Student: The target is an antibiotic biosynthesis monooxygenase from Sphingopyxis: MILITGHVILTPEHRERMIALGAEHSARSRGEPGCLAHHCHIDAVPRQARDGSAYECLTFVEEWESVDAVRAHFALPAARAFVADMRALSPQPPAIRIYAAEDMTAKLMG

The starting binder is a nanobody: EVQLVESGGGLVQPGGSLRLSCAASGFTFSEAIFGWFRQAPGQEREFVAIIGRSGDYTDYEDSAKGRFTISRDNAKNTVYLQMNSLKPEDTGVYFCAAFLISRRLGIAYAYWGQGTQVTVSS

Computed backbone of the complex, before any changes:
């Protein structure tokens, strides 16, 4: 199983568009082969920059069956378009972490 | 139950106009962001226009700017897309979308209508 976490900084100017595009991306991704979960969140509490100003992030949590499913997802034109939109609308590129993960729920909660 | 019902599609000649409507129910209309998306045969669904919760924020994909106008009527729970100067490349199924943020968890949800066909041909 592959776990992906990501976030993108929202701008006040593009906040509504970025939320809509993120929600659309997440809903579409949930229908892809090998997608186990895909959620789009807005931070419940604004983050603070080093200068003390507040900002919001659009956050993604994703679970995928395999590396092959993730590679197929990143290759889709719609997924590429979403990343390009986020780069254009956000002051910083999306920040992503990708992990190989094992679901330990049955072993630990049992 | 969230429902979005599009209407107003049809066949028009290049240069013509259409007004699409999206009747929304099953949620508090004023809390939603709305958008229009279109899908041509063999292509991915693409962004066309978006309108914010207050109606003050609107944005459009590049080819729609100056030709299309998104609007919302909170009294009628309806979203509109006025499409002017239509081109053959505007042909496709147009979908209304509603985007809601859950109050407690901050989860952004997307809801879709069934779509309405727009065909622009000479």
């Amino acid at each position: 199983m592959i776990l992906i976490t990501g976030h993108v900084i929202l701008t006040p100017e593009h906040r509504e568009r970025m939320i809509a595009l993120g929600a659309e991306h997440s809903a579409r991704s949930r229908g892809e082969p090998g997608c186990l979960a895909h959620h789009c969140h807005i931070d419940a509490v604004p983050r603070q920059a080093r200068d003390g100003s507040a900002y919001e992030c659009l956050t993604f949590v994703e679970e995928w069956e395999s590396v092959d499913a993730v590679r197929a997802h990143f290759a889709l034109p719609a997924a590429r378009a979403f990343v390009a939109d986020m780069r254009a609308l956000s002051p910083q590129p999306p920040a992503i972490r990708i992990y190989a993960a094992e679901d330990m729920t049955a072993k630990l909660m049992g | 139950e969230v429902q979005l019902v599009e209407s107003g599609g049809g066949l028009v000649q290049p240069g013509g106009s259409l007004r699409l409507s999206c009747a929304a129910s099953g949620f508090t209309f004023s809390e939603a962001i709305f958008g229009w998306f279109r899908q041509a045969p063999g292509q991915e669904r693409e962004f066309v226009a978006i309108i914010g919760r207050s109606g003050d924020y609107t944005d459009y994909e590049d080819s729609a700017k100056g030709r299309f106008t998104i609007s919302r009527d909170n009294a009628k729970n309806t979203v509109y897309l006025q499409m002017n100067s239509l081109k053959p490349e505007d042909t496709g199924v147009y979908f209304c979308a509603a985007f809601l943020i859950s109050r407690r968890l901050g989860i952004a949800y997307a809801y879709w209508g069934q779509g309405t066909q727009v065909t622009v041909s000479s």

Where do they meet?

Tutor: Mainly at a target helix, around Glu16 to Glu24, and a strand including Cys40 to Ile42. Numbering is sequential along each chain, not an antibody scheme. All structures and binding effects here are computed, not measured.

Student: Does the binder lose affinity with asparagine in place of Ala110?

Tutor: Yes, predicted affinity drops. This CDR3 alanine rests against target Ala23, where a larger, polar group may fit poorly. The mutant has no reliable pose to confirm that.

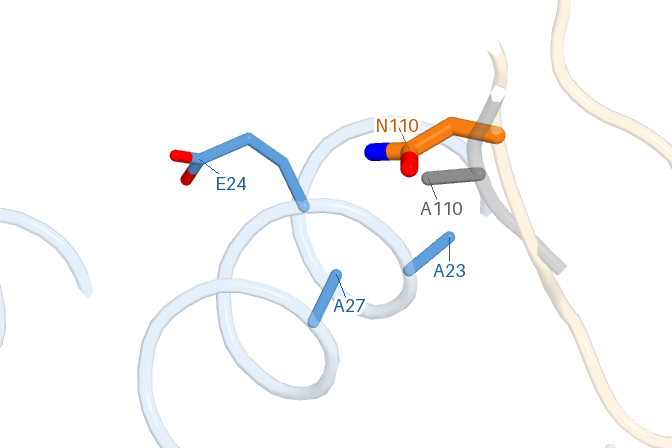
Asparagine (orange) in place of Ala110 (gray), with target Ala23, Glu24 and Ala27 in blue. Each close-up shows one of several predicted models, with close polar atoms joined by dashes; only those that persist from model to model count as bonds in the text.

Student: I need to at least match the template, our best design so far. Does glutamate in place of Ile50 clear that bar?

Tutor: No, it is predicted to fall far short. This CDR2 isoleucine lies against target Arg17 and Ala20. The mutant's placement is uncertain, but burying a charge there is probably costly.

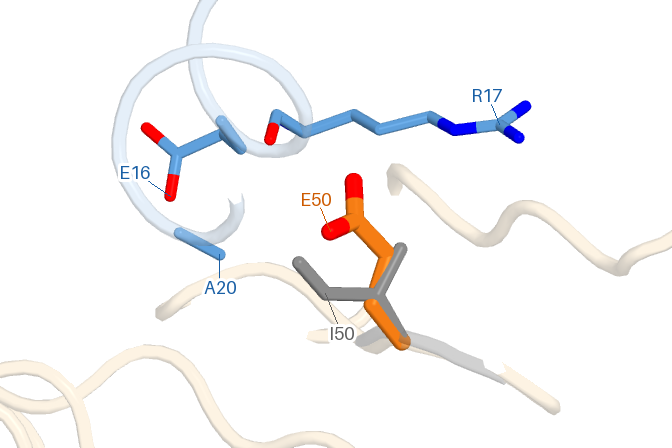
Glutamate in place of Ile50, overlaid on the earlier pose, with target Glu16, Arg17 and Ala20.

Student: Briefly, what is the effect of tyrosines in place of Gly52 and Ala110?

Tutor: Strongly negative, as modelled. Gly52 in CDR2 grazes target Glu16, and Ala110 meets target Ala23. No dependable pose emerges, and either ring might crowd the helix.

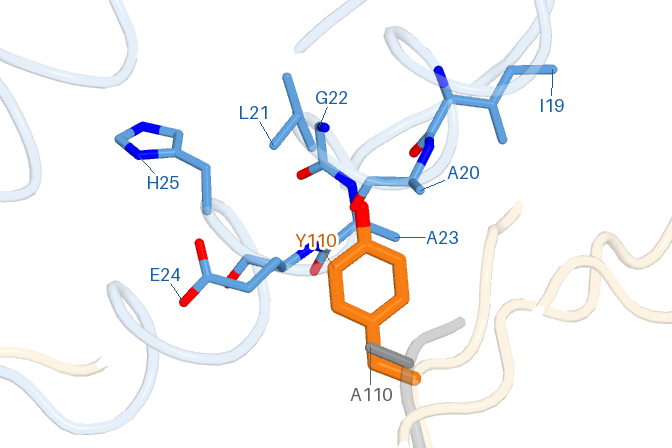
Tyrosine in place of Ala110, overlaid on the earlier pose, with target Ile19 through His25.

Student: How does glutamate in place of Ile107 compare with the template?

Tutor: It is predicted to outperform it, and becomes the new template. This CDR3 position keeps its contact with target His41 and adds packing and a hydrogen bond to target His39. That bond, impossible for an isoleucine side chain, may explain the gain.

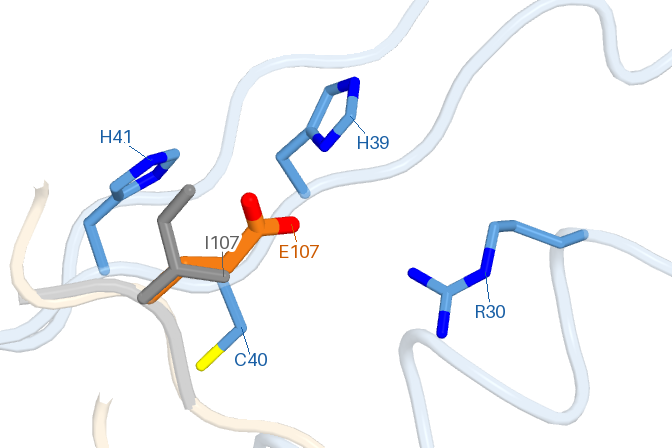
Glutamate in place of Ile107, with target Arg30, His39 and His41.

Student: Is binding worse with lysine in place of Thr58 and valine in place of Ala108?

Tutor: No, it is predicted to be about equivalent, so the template stays. Position 58 in CDR2 has no lasting target contact either way. In CDR3, valine keeps the backbone bond to target Cys40 and nestles among target Ile19, Ala23 and Ile42, but binder Ile101 leaves Ile19, perhaps offsetting that.

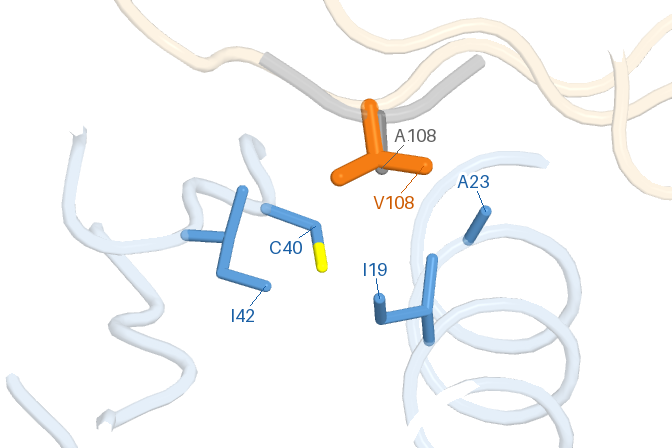
Valine in place of Ala108, with target Ile19, Ala23, Cys40 and Ile42.

Student: How does binding shift, if at all, with lysine in place of Tyr57?

Tutor: Sharply upward in the prediction, and the substitution is kept. Both side chains reach from CDR2 to target Glu16, but lysine adds a salt bridge to it and a hydrogen bond to the target's Pro12 backbone. The binder's Tyr60 backbone also bonds to target Arg17, and binder Arg53 escapes the like charge of target Arg15. Better charge matching probably helps.

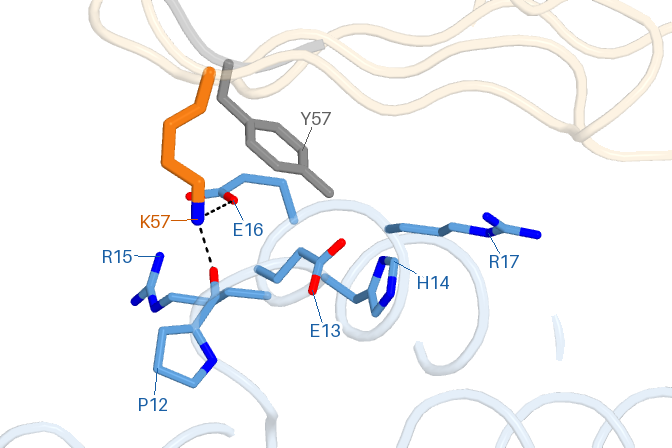
Lysine in place of Tyr57, with target Pro12 through Arg17.

Student: Is affinity lost with arginine in place of Ile50?

Tutor: Yes, the computed loss is large. Isoleucine covers target Glu16, Arg17 and Ala20, whereas arginine touches only Arg17, which probably repels it. Binder Lys57 also loses its salt bridge.

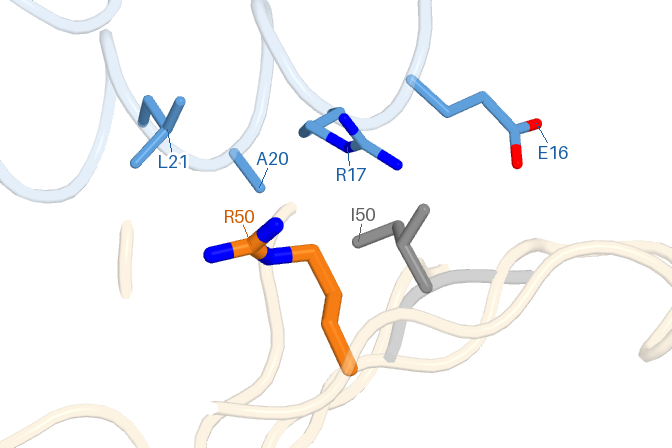
Arginine in place of Ile50, with target Glu16, Arg17 and Ala20.

Student: Does isoleucine in place of Leu105 meet the template's standard?

Tutor: Yes, it roughly matches it in predicted binding, but is not kept. Either CDR3 side chain only brushes target His41, so little changes.

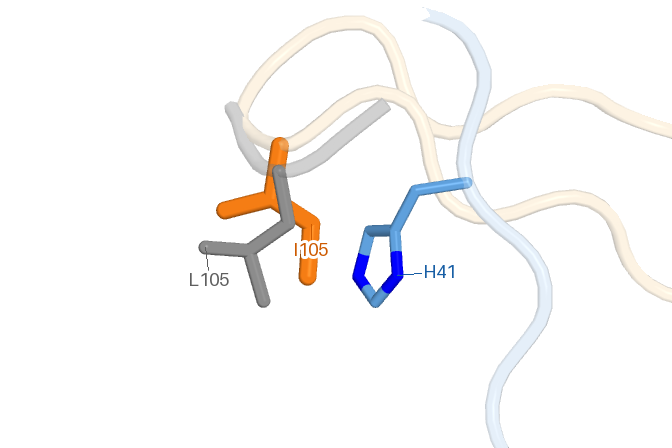
Isoleucine in place of Leu105, with target His41.

Student: What is the effect of tyrosine in place of Ile33 with serine in place of Gly52?

Tutor: Positive, by prediction, and this mutant becomes the template. In CDR1, tyrosine meets target Glu16 and Ile19 as isoleucine does, while serine still only skims Glu16. The pose moves: binder Asp59 reaches target His14, and binder Ile101 reaches target Cys40 and His41, although Lys57 loses its salt bridge and hydrogen bond. The new seating may be responsible, but neither substitution can take sole credit.

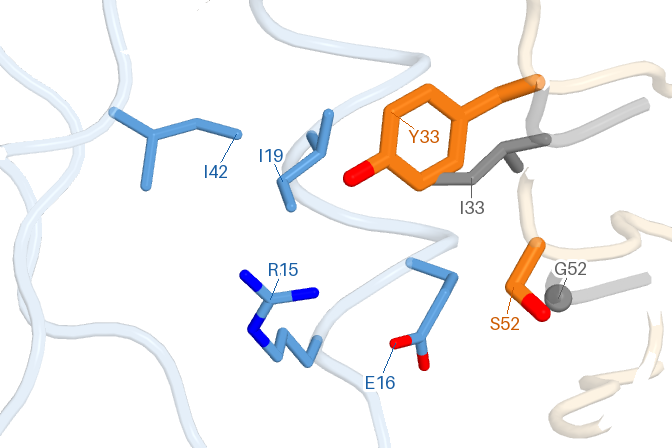
Tyrosine in place of Ile33 and serine in place of Gly52, with target Glu16, Ile19 and Ile42.

Student: Evaluate valine in place of Gly106 with aspartate in place of Glu107.

Tutor: It is expected to underperform the template badly. In the template's new pose, Gly106 in CDR3 pairs backbones with target Cys40, and Glu107 forms a salt bridge with target Arg30. Valine keeps the pairing and touches target His39, while the shorter aspartate trades the bridge for a hydrogen bond to His39. Either change could hurt.

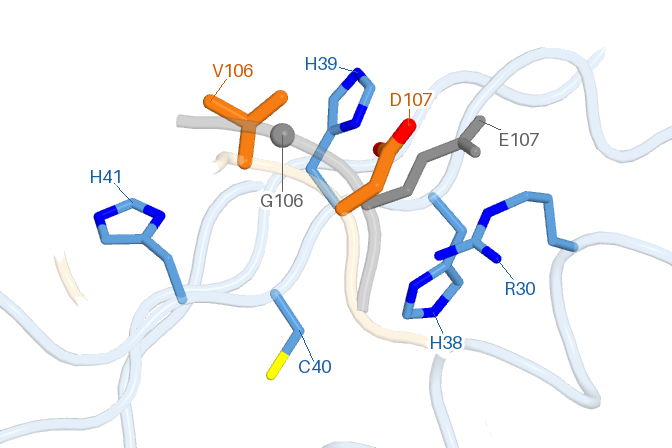
Valine in place of Gly106 and aspartate in place of Glu107, with target Arg30, His39 and Cys40.

Student: On this template, is glutamate in place of Ile50 worse?

Tutor: Yes, predicted binding is again far worse. Isoleucine sits on target Glu16, Arg17 and Ala20, and the mutant cannot be placed reliably. The nearby arginine apparently does not compensate for losing a hydrophobic side chain.

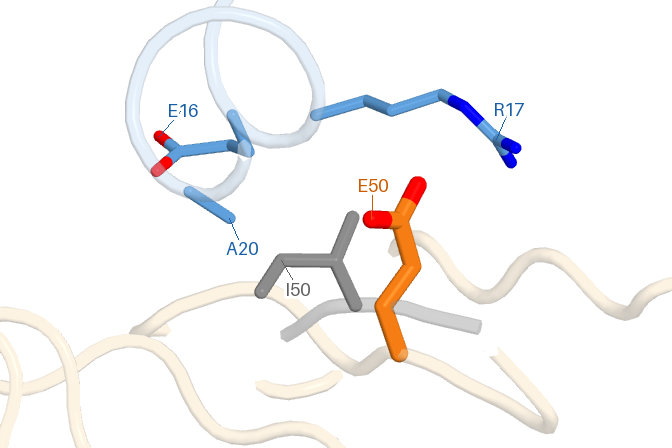
Glutamate in place of Ile50, with target Glu16, Arg17 and Ala20.

Student: Does binding shift with histidine in place of Gly106?

Tutor: It shifts downward in the prediction. The backbone bond to target Cys40 survives and histidine adds packing against target His39, so the contacts do not explain the decline.

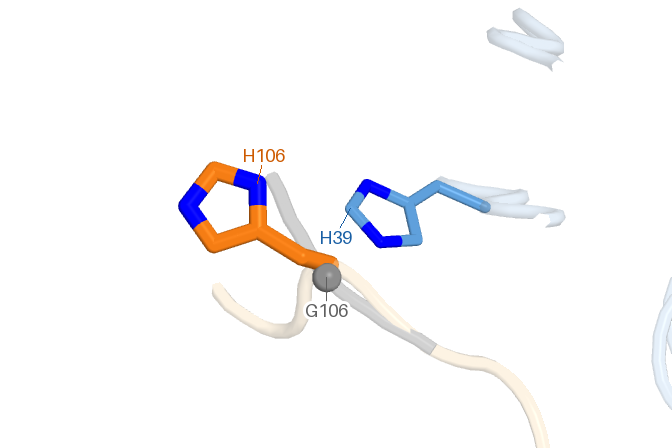
Histidine in place of Gly106, with target His39.

Student: Does histidine in place of Ser52 cost affinity?

Tutor: Yes, modelled affinity falls. Histidine presses on target Glu16, which serine hardly reaches, but binder Tyr33, Ile50 and Asp59 lose their packing on target Ile19, Ala20 and His14, respectively. The ring may wedge these surfaces apart.

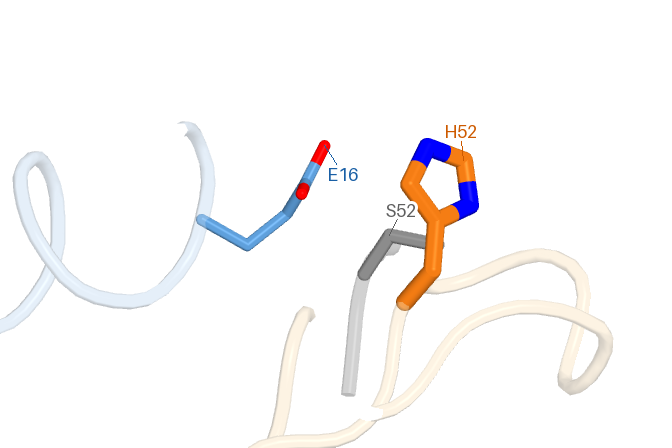
Histidine in place of Ser52, with target Glu16.

Student: Is tyrosine in place of Leu105 at least as good as the template?

Tutor: No, it is predicted to fall short. Like leucine, it just grazes target His41, yet the binder moves and loses that same packing on target Ile19, Ala20 and His14. The local contacts do not show why it moves.

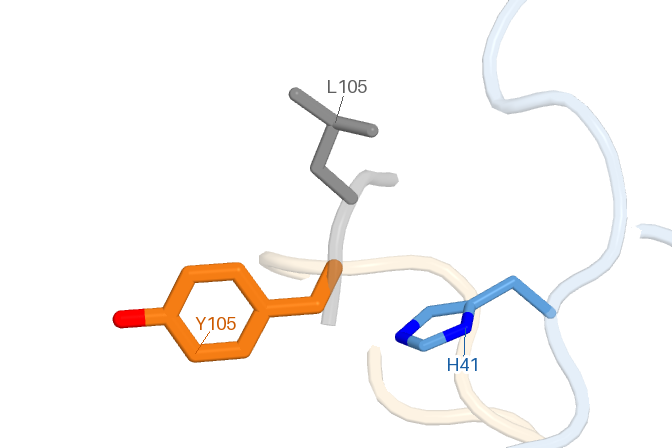
Tyrosine in place of Leu105, with target His41 and the old binder overlaid on the new pose.

Student: Briefly, what does leucine in place of Gly106 do?

Tutor: Its computed effect is negative. The backbone bond switches from target Cys40 to Ile42, and leucine lies against target Ile42 and Ala44. Those same three packing contacts disappear, perhaps outweighing the additions.

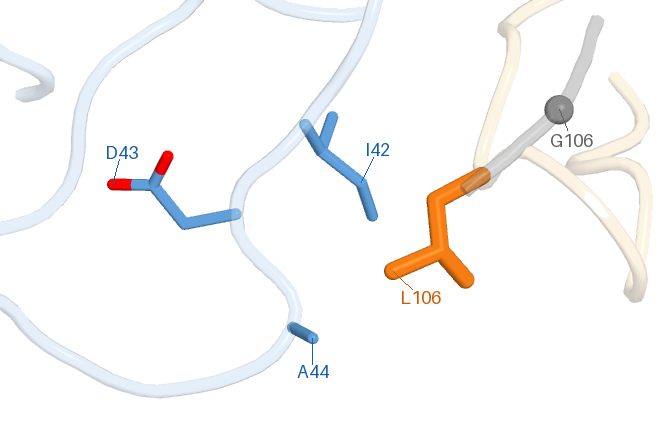
Leucine in place of Gly106, with target Ile42, Asp43 and Ala44 and the old binder overlaid on the new pose.

Student: How does aspartate in place of Gly106 compare?

Tutor: It is predicted to underperform the template, despite keeping the bond to target Cys40 and adding contact with target His39. Since such different side chains all lose here, the loop may need glycine's backbone freedom.

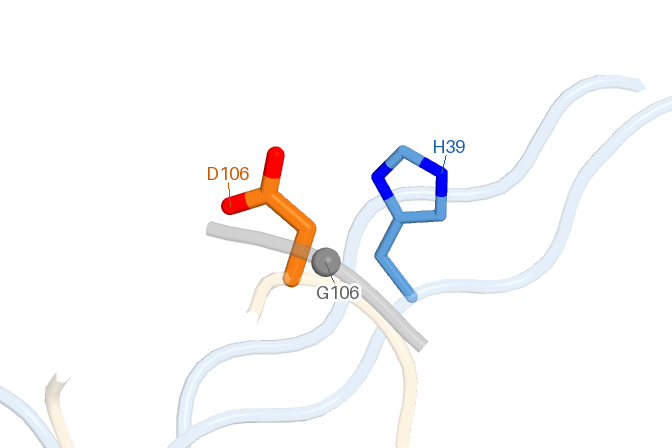
Aspartate in place of Gly106, with target His39.

Student: Is the mutant with glutamine in place of Ala108 and isoleucine in place of Tyr109 worse?

Tutor: Yes, far worse in predicted binding. Alanine touches target Ala23 and bonds through its backbone to target Arg30. Glutamine instead lies against target Ile19 and Ile42 in a shifted pose, pairing backbones with target Cys40. Isoleucine loses tyrosine's faint contacts with the helix. Reseating CDR3 may be the cost, but the two effects cannot be separated.

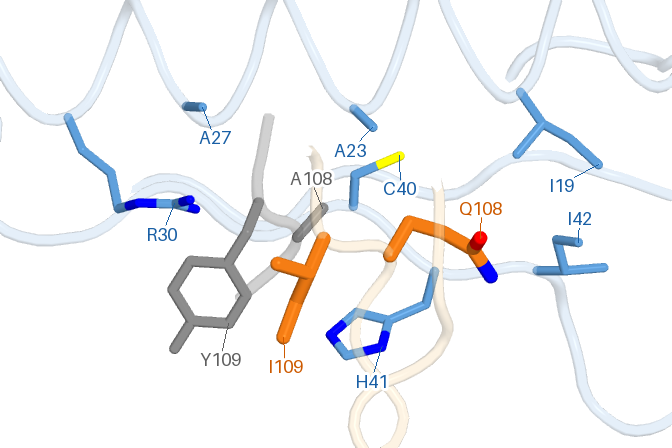
Glutamine in place of Ala108 and isoleucine in place of Tyr109, with target Ile19, Ala23, Arg30, Cys40 and Ile42.

Student: Which design is best overall?

Tutor: The one carrying Tyr33, Ser52, Lys57 and Glu107, predicted to bind far better than the start: EVQLVESGGGLVQPGGSLRLSCAASGFTFSEAYFGWFRQAPGQEREFVAIISRSGDKTDYEDSAKGRFTISRDNAKNTVYLQMNSLKPEDTGVYFCAAFLISRRLGEAYAYWGQGTQVTVSS

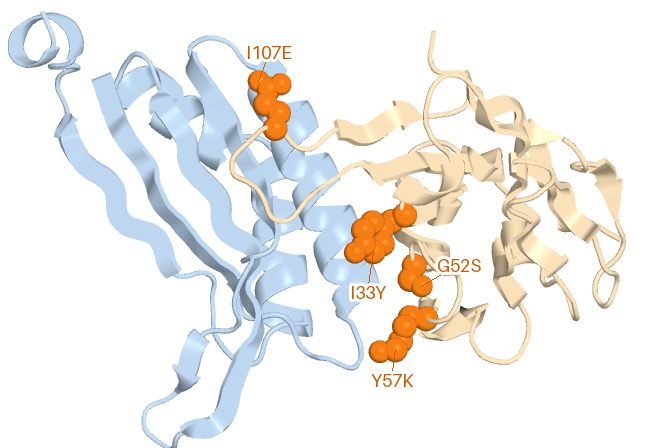
The final complex, with the target pale blue, the binder pale orange and substituted side chains as orange spheres.

Student: What does this target want from a binder?

Tutor: The predictions favor hydrophobic and aromatic cover for its helix, supplied by binder Ile50 alongside Tyr33, Phe37, Phe47, Phe99 and Ile101, though the last four are untested. They favor lysine at 57 near target Glu16, glutamate at 107 within reach of target His39 or Arg30, and CDR3 backbone pairing with the target strand, through Ser102 and Gly106.

They disfavor either charge at binder position 50, replacing Gly106, tyrosine at 105, and enlarging Ser52 or Ala110. Extra contact at one position appears to be worth little if it unsettles the rest of the interface.